# Shaping an antibody against an anti-sigma factor antagonist

The target is an anti-sigma factor antagonist from Spirochaetota, possibly a single domain of it.

Target sequence: MEYHIEERKDVIIIYCQERLDINSSWSLEEEVMEKIDKNFKYFVFEFTNTQYISSSGIRVIVSTHNKLKSRGGALYLANPSDSVRVILKLVELEGILNIVDSLETALNAINEKRK

Starting antibody Fv: VH: QVQLQESGPGLVAPSQSLSITCTVSGFSLKDYAVNWVRQPPGKGLEWLGMIDEEGETVYNSALKSRLSISKDNSKSQVFLKMNSLHTDDTARYYCARGHFLGMDYWGQGTTVTVSS VL: DIVLTQSPASLSASVGETVTITCRASGNLWGLLAWYQQKQGKSPQLLVYYATRLKDGVPSRFSGSGSGTQYSLKINSLQPDDFGSYYCQHDDREWTFGGGTKLEIK

Predicted complex (target, then binder):
């Protein structure tokens, strides 16, 4: 399963599918690791179309967040649906993860972090 | 009110198959994964596998050829099958609800003895 | 695959003492580590997830710490109810338990 991936300068934007199930979560992790290996440090997961995140998806989001933080980078979660927000609240990750209401907000935050 | 309860055969002969049923209540199998874990007498915990909210399975790679996990959402039941039993498969078998980042509710376990 | 090594394998302590149990990983866990308590004859129970977060209802005398490949569970002021076995666990594509630490009354 292939993800729609956009590169804007040094930022990787991954447009997530309707469902982050086991298989799509493992595919997401592989795409992220390929870009990390190429020294990308700034990522946005675009959740406009995402309605469901499995336990595997949560683990990939958390491990990606921590890997990027350790490299001086960041992960932003853009446009989460109400159902995704409920999941993130249930696992008590809203206070840890960088959740924003638009792709533009994520890109602006990355620009500010680099200054 | 979240509860899981295992029901198994007790005693099974070597080379036969083991079937255990986990009956859950207080939550929907459509919303949570269920894991299977075993513990041989006097030993530690060994993860066997899991079935997720959508019915996708992941198995311990060392045991994968002998394991099958399935579920029936309408009956609130999860099933473990293990083929080609050895005496080393003697253990207490648990089902546990998947918490994101852990297993938050466990059944009491059922003991299975593999002996001729 | 990630291997988890717990130490000590067993430990004796008195009520009121403070003990620390460690879990060493063969690779970076990125904080994805949980701790379980198993009292004699009972099922395991989740104590800590995400390395440092206490499950609701777990007494604050339990604390988890660590990062990378080194993690610890600390139990302050041991109570009689704390004796039993403790397991660390990492959940990735496959879930792995440590070998366990048995905590016995001295």
């Amino acid at each position: 399963m292939e993800y729609h991936i956009e590169e804007r300068k040094d930022v990787i934007i991954i447009y997530c599918q309707e469902r982050l199930d086991i298989n799509s979560s493992w595919s997401l992790e592989e795409e992220v690791m390929e870009k990390i290996d190429k020294n990308f440090k700034y990522f946005v997961f675009e959740f406009t179309n995402t309605q469901y995140i499995s336990s595997s998806g949560i683990r990939v989001i958390v491990s990606t967040h921590n890997k990027l933080k350790s490299r001086g980078g960041a992960l932003y979660l853009a446009n989460p649906s109400d159902s995704v927000r409920v999941i993130l609240k249930l696992v008590e990750l809203e206070g840890i993860l960088n959740i924003v209401d638009s792709l533009e907000t994520a890109l602006n935050a990355i620009n500010e972090k680099r200054k | 009110q979240v509860q899981l309860q295992e029901s198994g055969p007790g005693l099974v002969a070597p080379s036969q198959s083991l079937s255990i049923t986990c009956t859950v209540s207080g939550f929907s199998l459509k919303d949570y994964a269920v894991n299977w874990v075993r513990q041989p007498p006097g030993k530690g915990l060994e993860w066997l596998g899991m079935i997720d909210e959508e019915g996708e399975t992941v198995y311990n790679s060392a045991l994968k050829s002998r394991l099958s996990i399935s579920k029936d959402n309408s009956k609130s039941q999860v099933f473990l099958k293990m083929n080609s039993l050895h005496t080393d498969d003697t253990a207490r078998y648990y089902c546990a609800r998947g918490h994101f980042l852990g297993m938050d509710y466990w059944g009491q376990g059922t003991t299975v003895t593999v002996s001729s | 695959d990630i291997v988890l090594t717990q130490s000590p394998a067993s430990l004796s302590a008195s009520v009121g003492e403070t003990v620390t149990i460690t879990c060493r990983a063969s690779g970076n866990l990125w904080g994805l580590l949980a701790w379980y308590q198993q009292k004699q004859g009972k099922s395991p129970q989740l104590l800590v997830y995400y390395a440092t977060r206490l499950k609701d209802g777990v007494p604050s005398r339990f604390s988890g710490s660590g990062s990378g490949t080194q993690y610890s569970l600390k139990i302050n002021s041991l109570q009689p109810d704390d004796f039993g076995s403790y397991y660390c666990q990492h959940d990735d594509r496959e879930w792995t338990f440590g070998g366990g630490t048995k905590l016995e009354i001295k």

The site is largely helical. It mixes hydrophobic residues (I22, W26, V62, L90, V91) with polar ones (S54, S55, S56, N66) and charges (R19, E29, E30, R59, E92).

Binder residues carry HC or LC, for heavy or light chain; unprefixed residues are the target's. Numbering is sequential along each chain. All structures and binding changes here are computed, not measured. Each round edits the incumbent, the best design so far, and edits are kept only where stated.

## Around W26 and V62

Q: Is the variant with LC R93->K and LC E94->R worth pursuing?

A: No, it is predicted to bind worse. LC K93 still rests on W26 and pairs with E29, but loses arginine's salt bridge to E30. LC position 94 makes no stable contact before or after its charge reversal. Neither edit can be blamed alone.

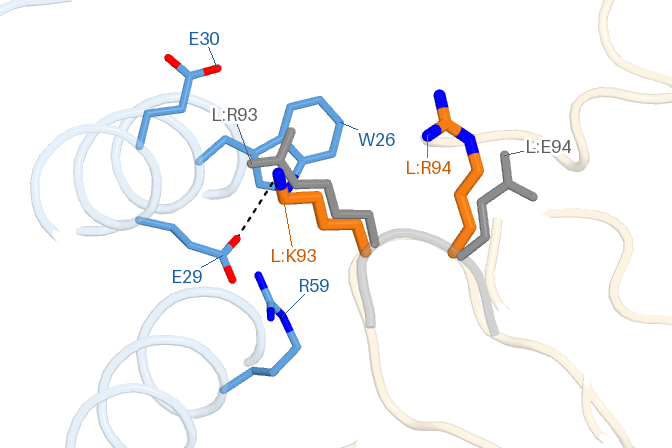
LC R93->K and LC E94->R, with old side chains gray, new ones orange, and target W26, E29, E30 and R59 blue. Dashes in these pictures mark polar contacts in a single prediction; the text goes by what most predictions agree on, which may be fewer bonds.

Q: Is HC V58->E deleterious to binding?

A: Yes, it is modelled as deleterious. Valine nestles against I22 and W26, while glutamate only grazes them. A charge probably suits this hydrophobic patch poorly.

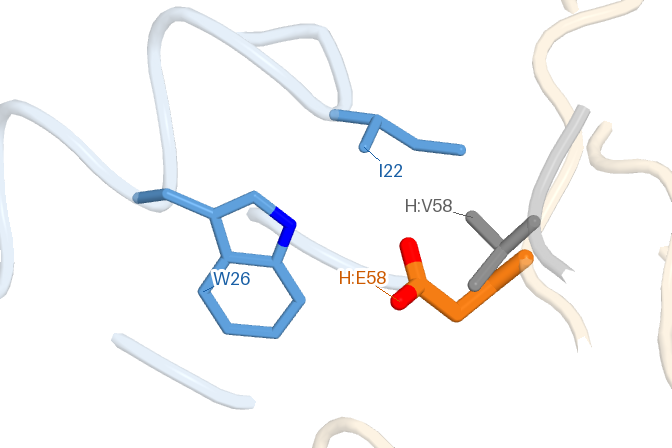
HC V58->E beside I22 and W26.

Q: Can LC L32->N out-bind the incumbent?

A: No, it is predicted to fall far short. Leucine lies against R59 and V62; asparagine instead hydrogen-bonds to S63. LC W30 also loses N66, and LC Y50 loses I96, suggesting that leucine's nonpolar bulk supports neighbouring contacts.

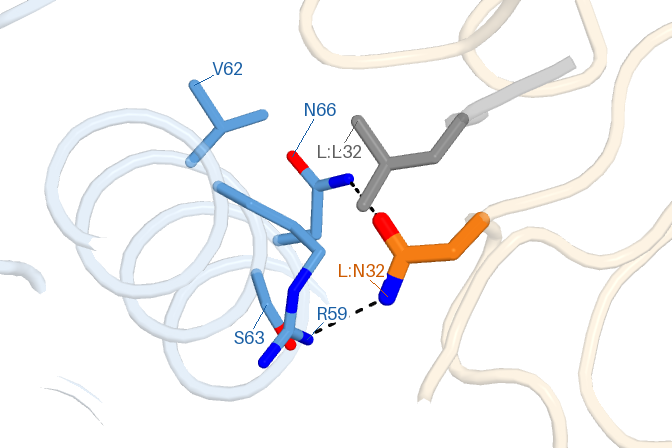
LC L32->N among R59, V62, S63 and N66.

## The R19 and E92 loops

Q: What happens to binding with LC R53->K?

A: It is expected to stay about level. Arginine hydrogen-bonds to the backbone of V91 and E92, whereas lysine merely brushes E92 and I96. Those bonds appear dispensable here.

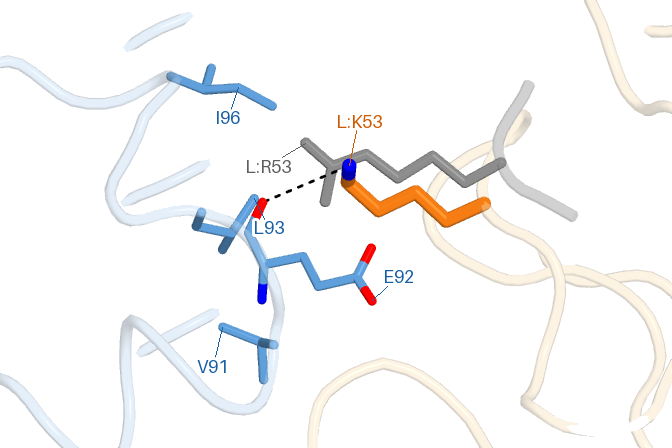
LC R53->K near V91, E92, L93 and I96.

Q: Is the variant with HC E54->D and LC Y50->K worth pursuing?

A: No, predicted binding is far worse. Beforehand, HC E54 pairs with R19, while LC Y50 covers V62 and I96 and hydrogen-bonds to N66. The variant cannot be placed reliably on the target, so contacts cannot explain the drop.

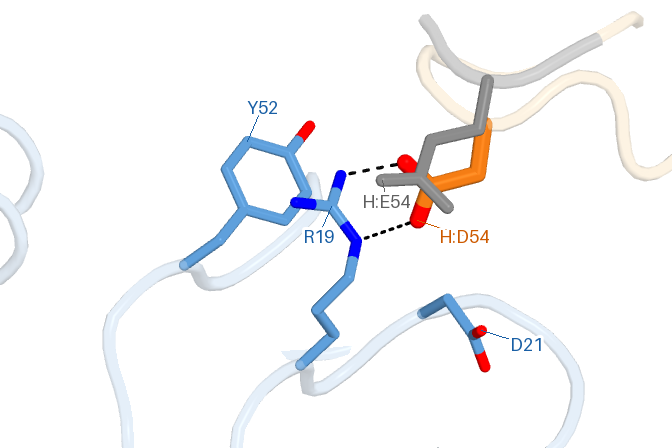
HC E54->D near R19, D21 and Y52.

## The serine cluster and its flanks

Q: Is LC D91->W deleterious to binding?

A: No, it is predicted to be advantageous, and it joins the incumbent. Aspartate's salt bridge to R59 gives way to a ring spanning S55, S56 and R59, and the LC D92 backbone gains a hydrogen bond to R59. Broader packing seems to outweigh the lost charge pair.

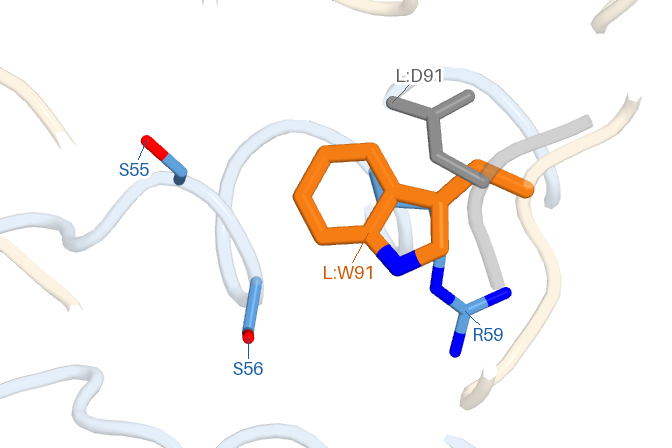
LC D91->W with S55, S56 and R59.

Q: Can HC D52->E out-bind the incumbent?

A: Yes, the prediction says it can, and the edit is kept. Both acids touch I22, but glutamate also hydrogen-bonds to S54 and to the side chain and backbone of S56. Its extra methylene plausibly supplies the reach. HC E56 also gains bonds to N23 and the I22 backbone.

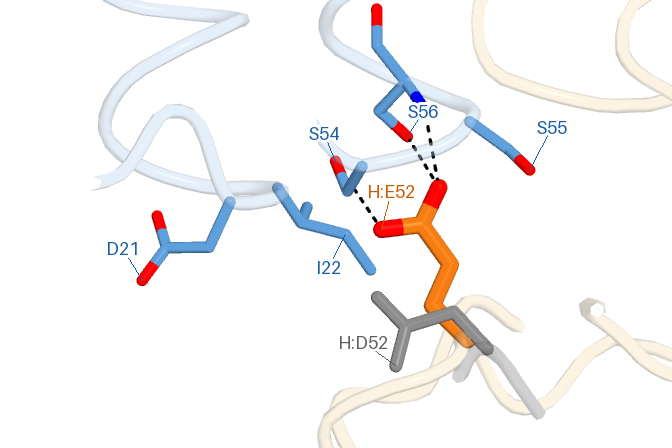
HC D52->E near I22, S54, S55 and S56.

Q: What happens to binding with HC E54->D and LC W30->Y?

A: It is expected to rise, and both edits carry forward. HC D54 keeps the R19 salt bridge, but leaves Y52 and sits near the like-charged D21. LC Y30 retains the N66 and K67 contacts and adds S70. Meanwhile, LC Y50 shifts from V62, N66 and I96 to V91 and L93. Neither edit's contribution is isolated.

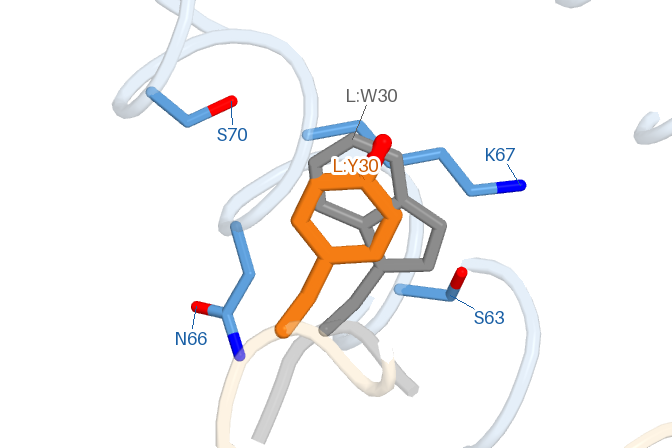
LC W30->Y beside S63, N66, K67 and S70.

Q: Is the variant with LC Y30->W and LC W91->D worth pursuing?

A: No, modelled binding is far worse. LC W30 trades S70 for S63. LC D91 gives up S55 and S56 and touches R59 without restoring the salt bridge. This fits the earlier benefit of LC W91, though both reversions may contribute.

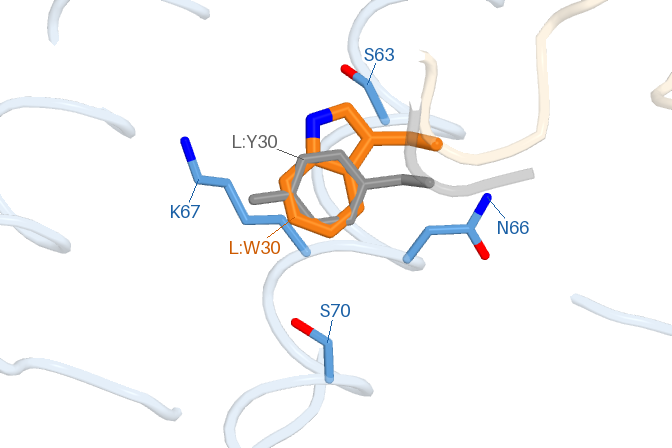
LC Y30->W beside S63, N66, K67 and S70.

Q: Is combining HC D54->A and HC E56->K deleterious?

A: Yes, it is predicted to harm binding. Alanine forfeits the R19 salt bridge. Lysine still touches I22, but loses glutamate's hydrogen bonds to N23 and the I22 backbone. Removing two acids from beside D21 apparently does not repay these losses.

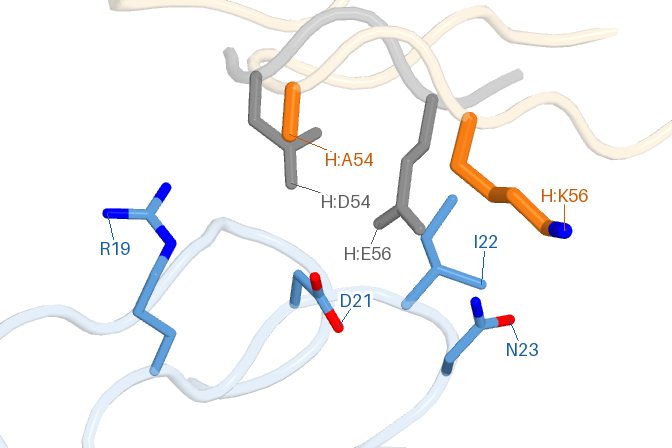
HC D54->A and HC E56->K near R19, D21, I22 and N23.

## From the L90 region to R59

Q: Can LC Y50->L out-bind the incumbent?

A: No, the prediction is roughly a tie. Tyrosine bonds to the V91 backbone and leans on L93; leucine only skims V62 and I96. LC R53 also loses its bonds to E92, but new packing elsewhere, including HC Y32 on L90, may compensate.

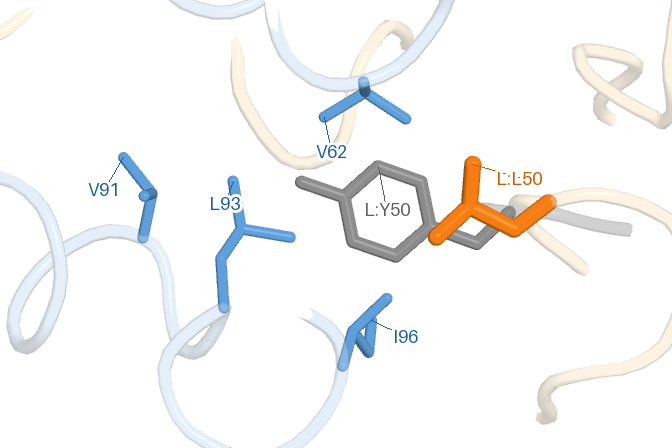
LC Y50->L among V62, V91, L93 and I96.

Q: What happens to binding with LC Y49->R and LC D92->N?

A: It is expected to drop. LC Y49 touches and hydrogen-bonds to E92, whereas arginine finds no lasting partner despite its complementary charge. LC N92 hydrogen-bonds to R59 but cannot keep the salt bridge. Either loss could matter.

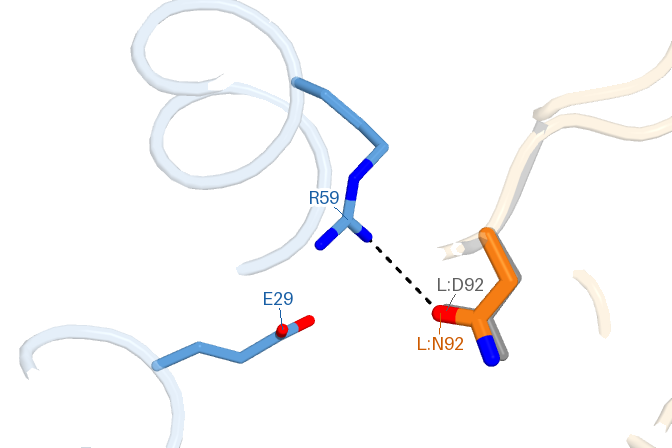
LC D92->N with E29 and R59.

Q: Is the variant with HC Y32->F and LC L32->A worth pursuing?

A: No, it is predicted to bind far worse. HC F32 loses tyrosine's faint touch on L90, and LC A32 loses leucine's packing on V62 and S63. The result echoes LC L32->N, although the HC edit may share the blame.

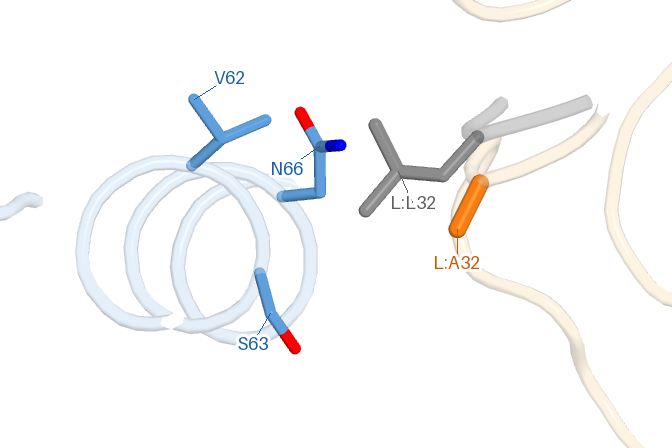
LC L32->A near V62, S63 and N66.

Q: Is HC Y32->E deleterious to binding?

A: Yes, strongly so in the prediction. Tyrosine scarcely reaches L90, and glutamate holds no contact. However, HC H99, HC F100 and HC L101 lose L90, E92 and V62 respectively, so the tyrosine may help position their loop, CDR-H3.

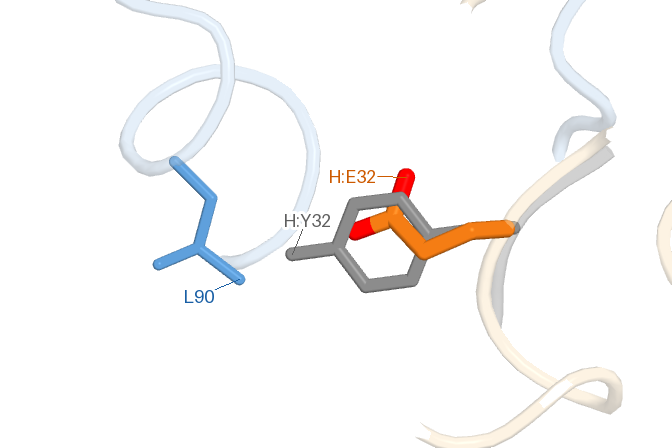
HC Y32->E near L90.

Q: Can HC Y32->F with LC D92->T out-bind the incumbent?

A: No, it is modelled as falling short. HC F32 settles more firmly on L90, but LC T92 keeps only its backbone hydrogen bond to R59, losing the salt bridge. The same CDR-H3 contacts disappear as with HC Y32->E, so either edit could be responsible.

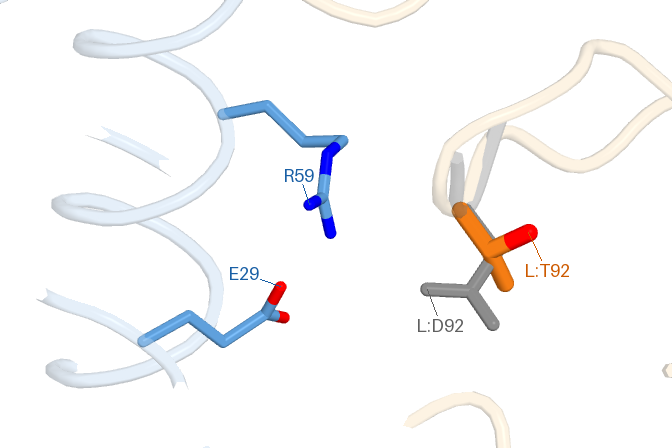
LC D92->T with E29 and R59.

## The helix from I22 to E30

Q: What happens to binding with HC T57->R?

A: It is expected to go down. Both side chains only graze I22, so direct contacts do not explain it. The effect may be indirect, as HC H99 loses L90 and LC Y50 loses its bond to V91.

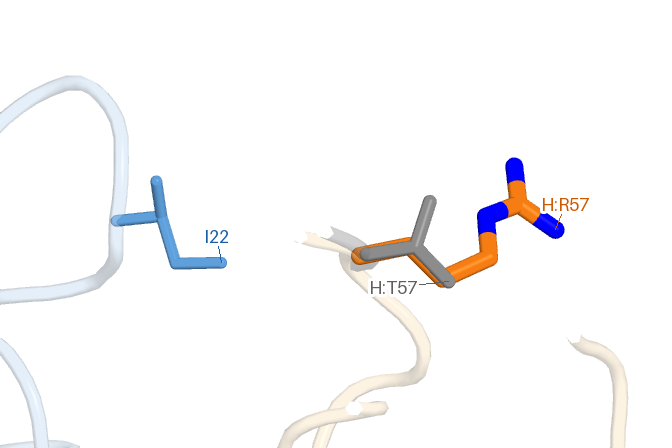
HC T57->R beside I22.

Q: Is the LC R93->K variant worth pursuing?

A: Not for binding, which is predicted to be about unchanged. Lysine stays against W26 while giving up the hydrogen bond to its backbone and the salt bridges to E29 and E30. These seem to add little. That casts suspicion on LC E94->R in the first round, though the incumbent has since changed.

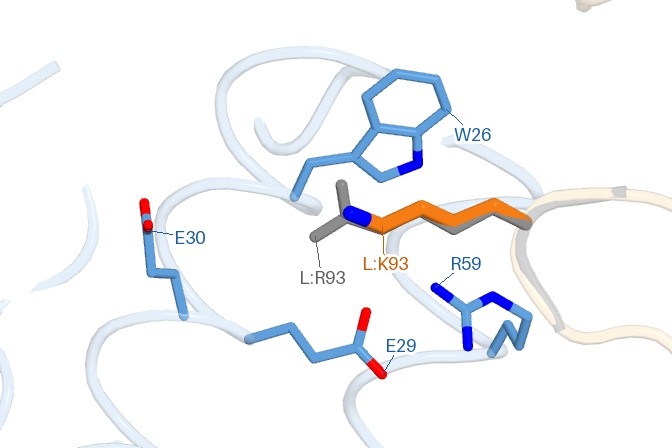
LC R93->K near W26, E29, E30 and R59.

## The whole interface

The best design carries HC D52->E, HC E54->D, LC W30->Y and LC D91->W. It is predicted to bind far better than the start, with a confidently modelled interface.

Final sequence: VH: QVQLQESGPGLVAPSQSLSITCTVSGFSLKDYAVNWVRQPPGKGLEWLGMIEEDGETVYNSALKSRLSISKDNSKSQVFLKMNSLHTDDTARYYCARGHFLGMDYWGQGTTVTVSS VL: DIVLTQSPASLSASVGETVTITCRASGNLYGLLAWYQQKQGKSPQLLVYYATRLKDGVPSRFSGSGSGTQYSLKINSLQPDDFGSYYCQHWDREWTFGGGTKLEIK

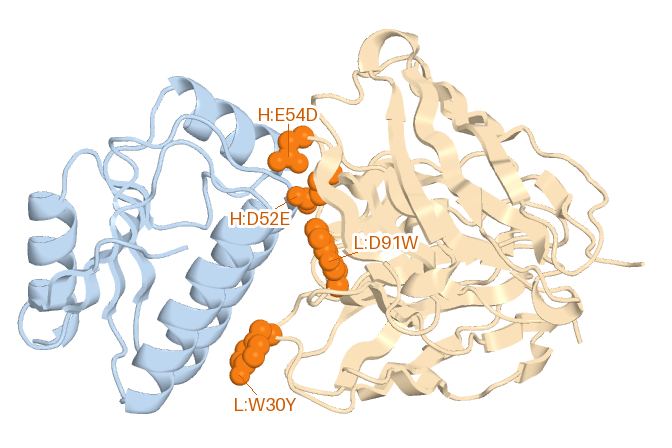
The final complex, with the target pale blue, the binder pale orange and the changed side chains as orange spheres.

The predictions favor a broad aromatic ring at LC 91, spanning S55, S56 and R59, and an acid at HC 52 long enough to reach S54 and S56. They also favor nonpolar packing from LC L32 on V62 and from HC V58 on I22 and W26, along with tyrosine at HC 32.

With support only from paired edits, they lean toward tyrosines at LC 30 and LC 49, and acids at HC 54 (facing R19), HC 56 (facing N23) and LC 92 (facing R59). They tolerate lysine at LC 53 or LC 93 and leucine at LC 50.

They argue against a polar or small residue at LC 32, glutamate at HC 32 or HC 58, and arginine at HC 57.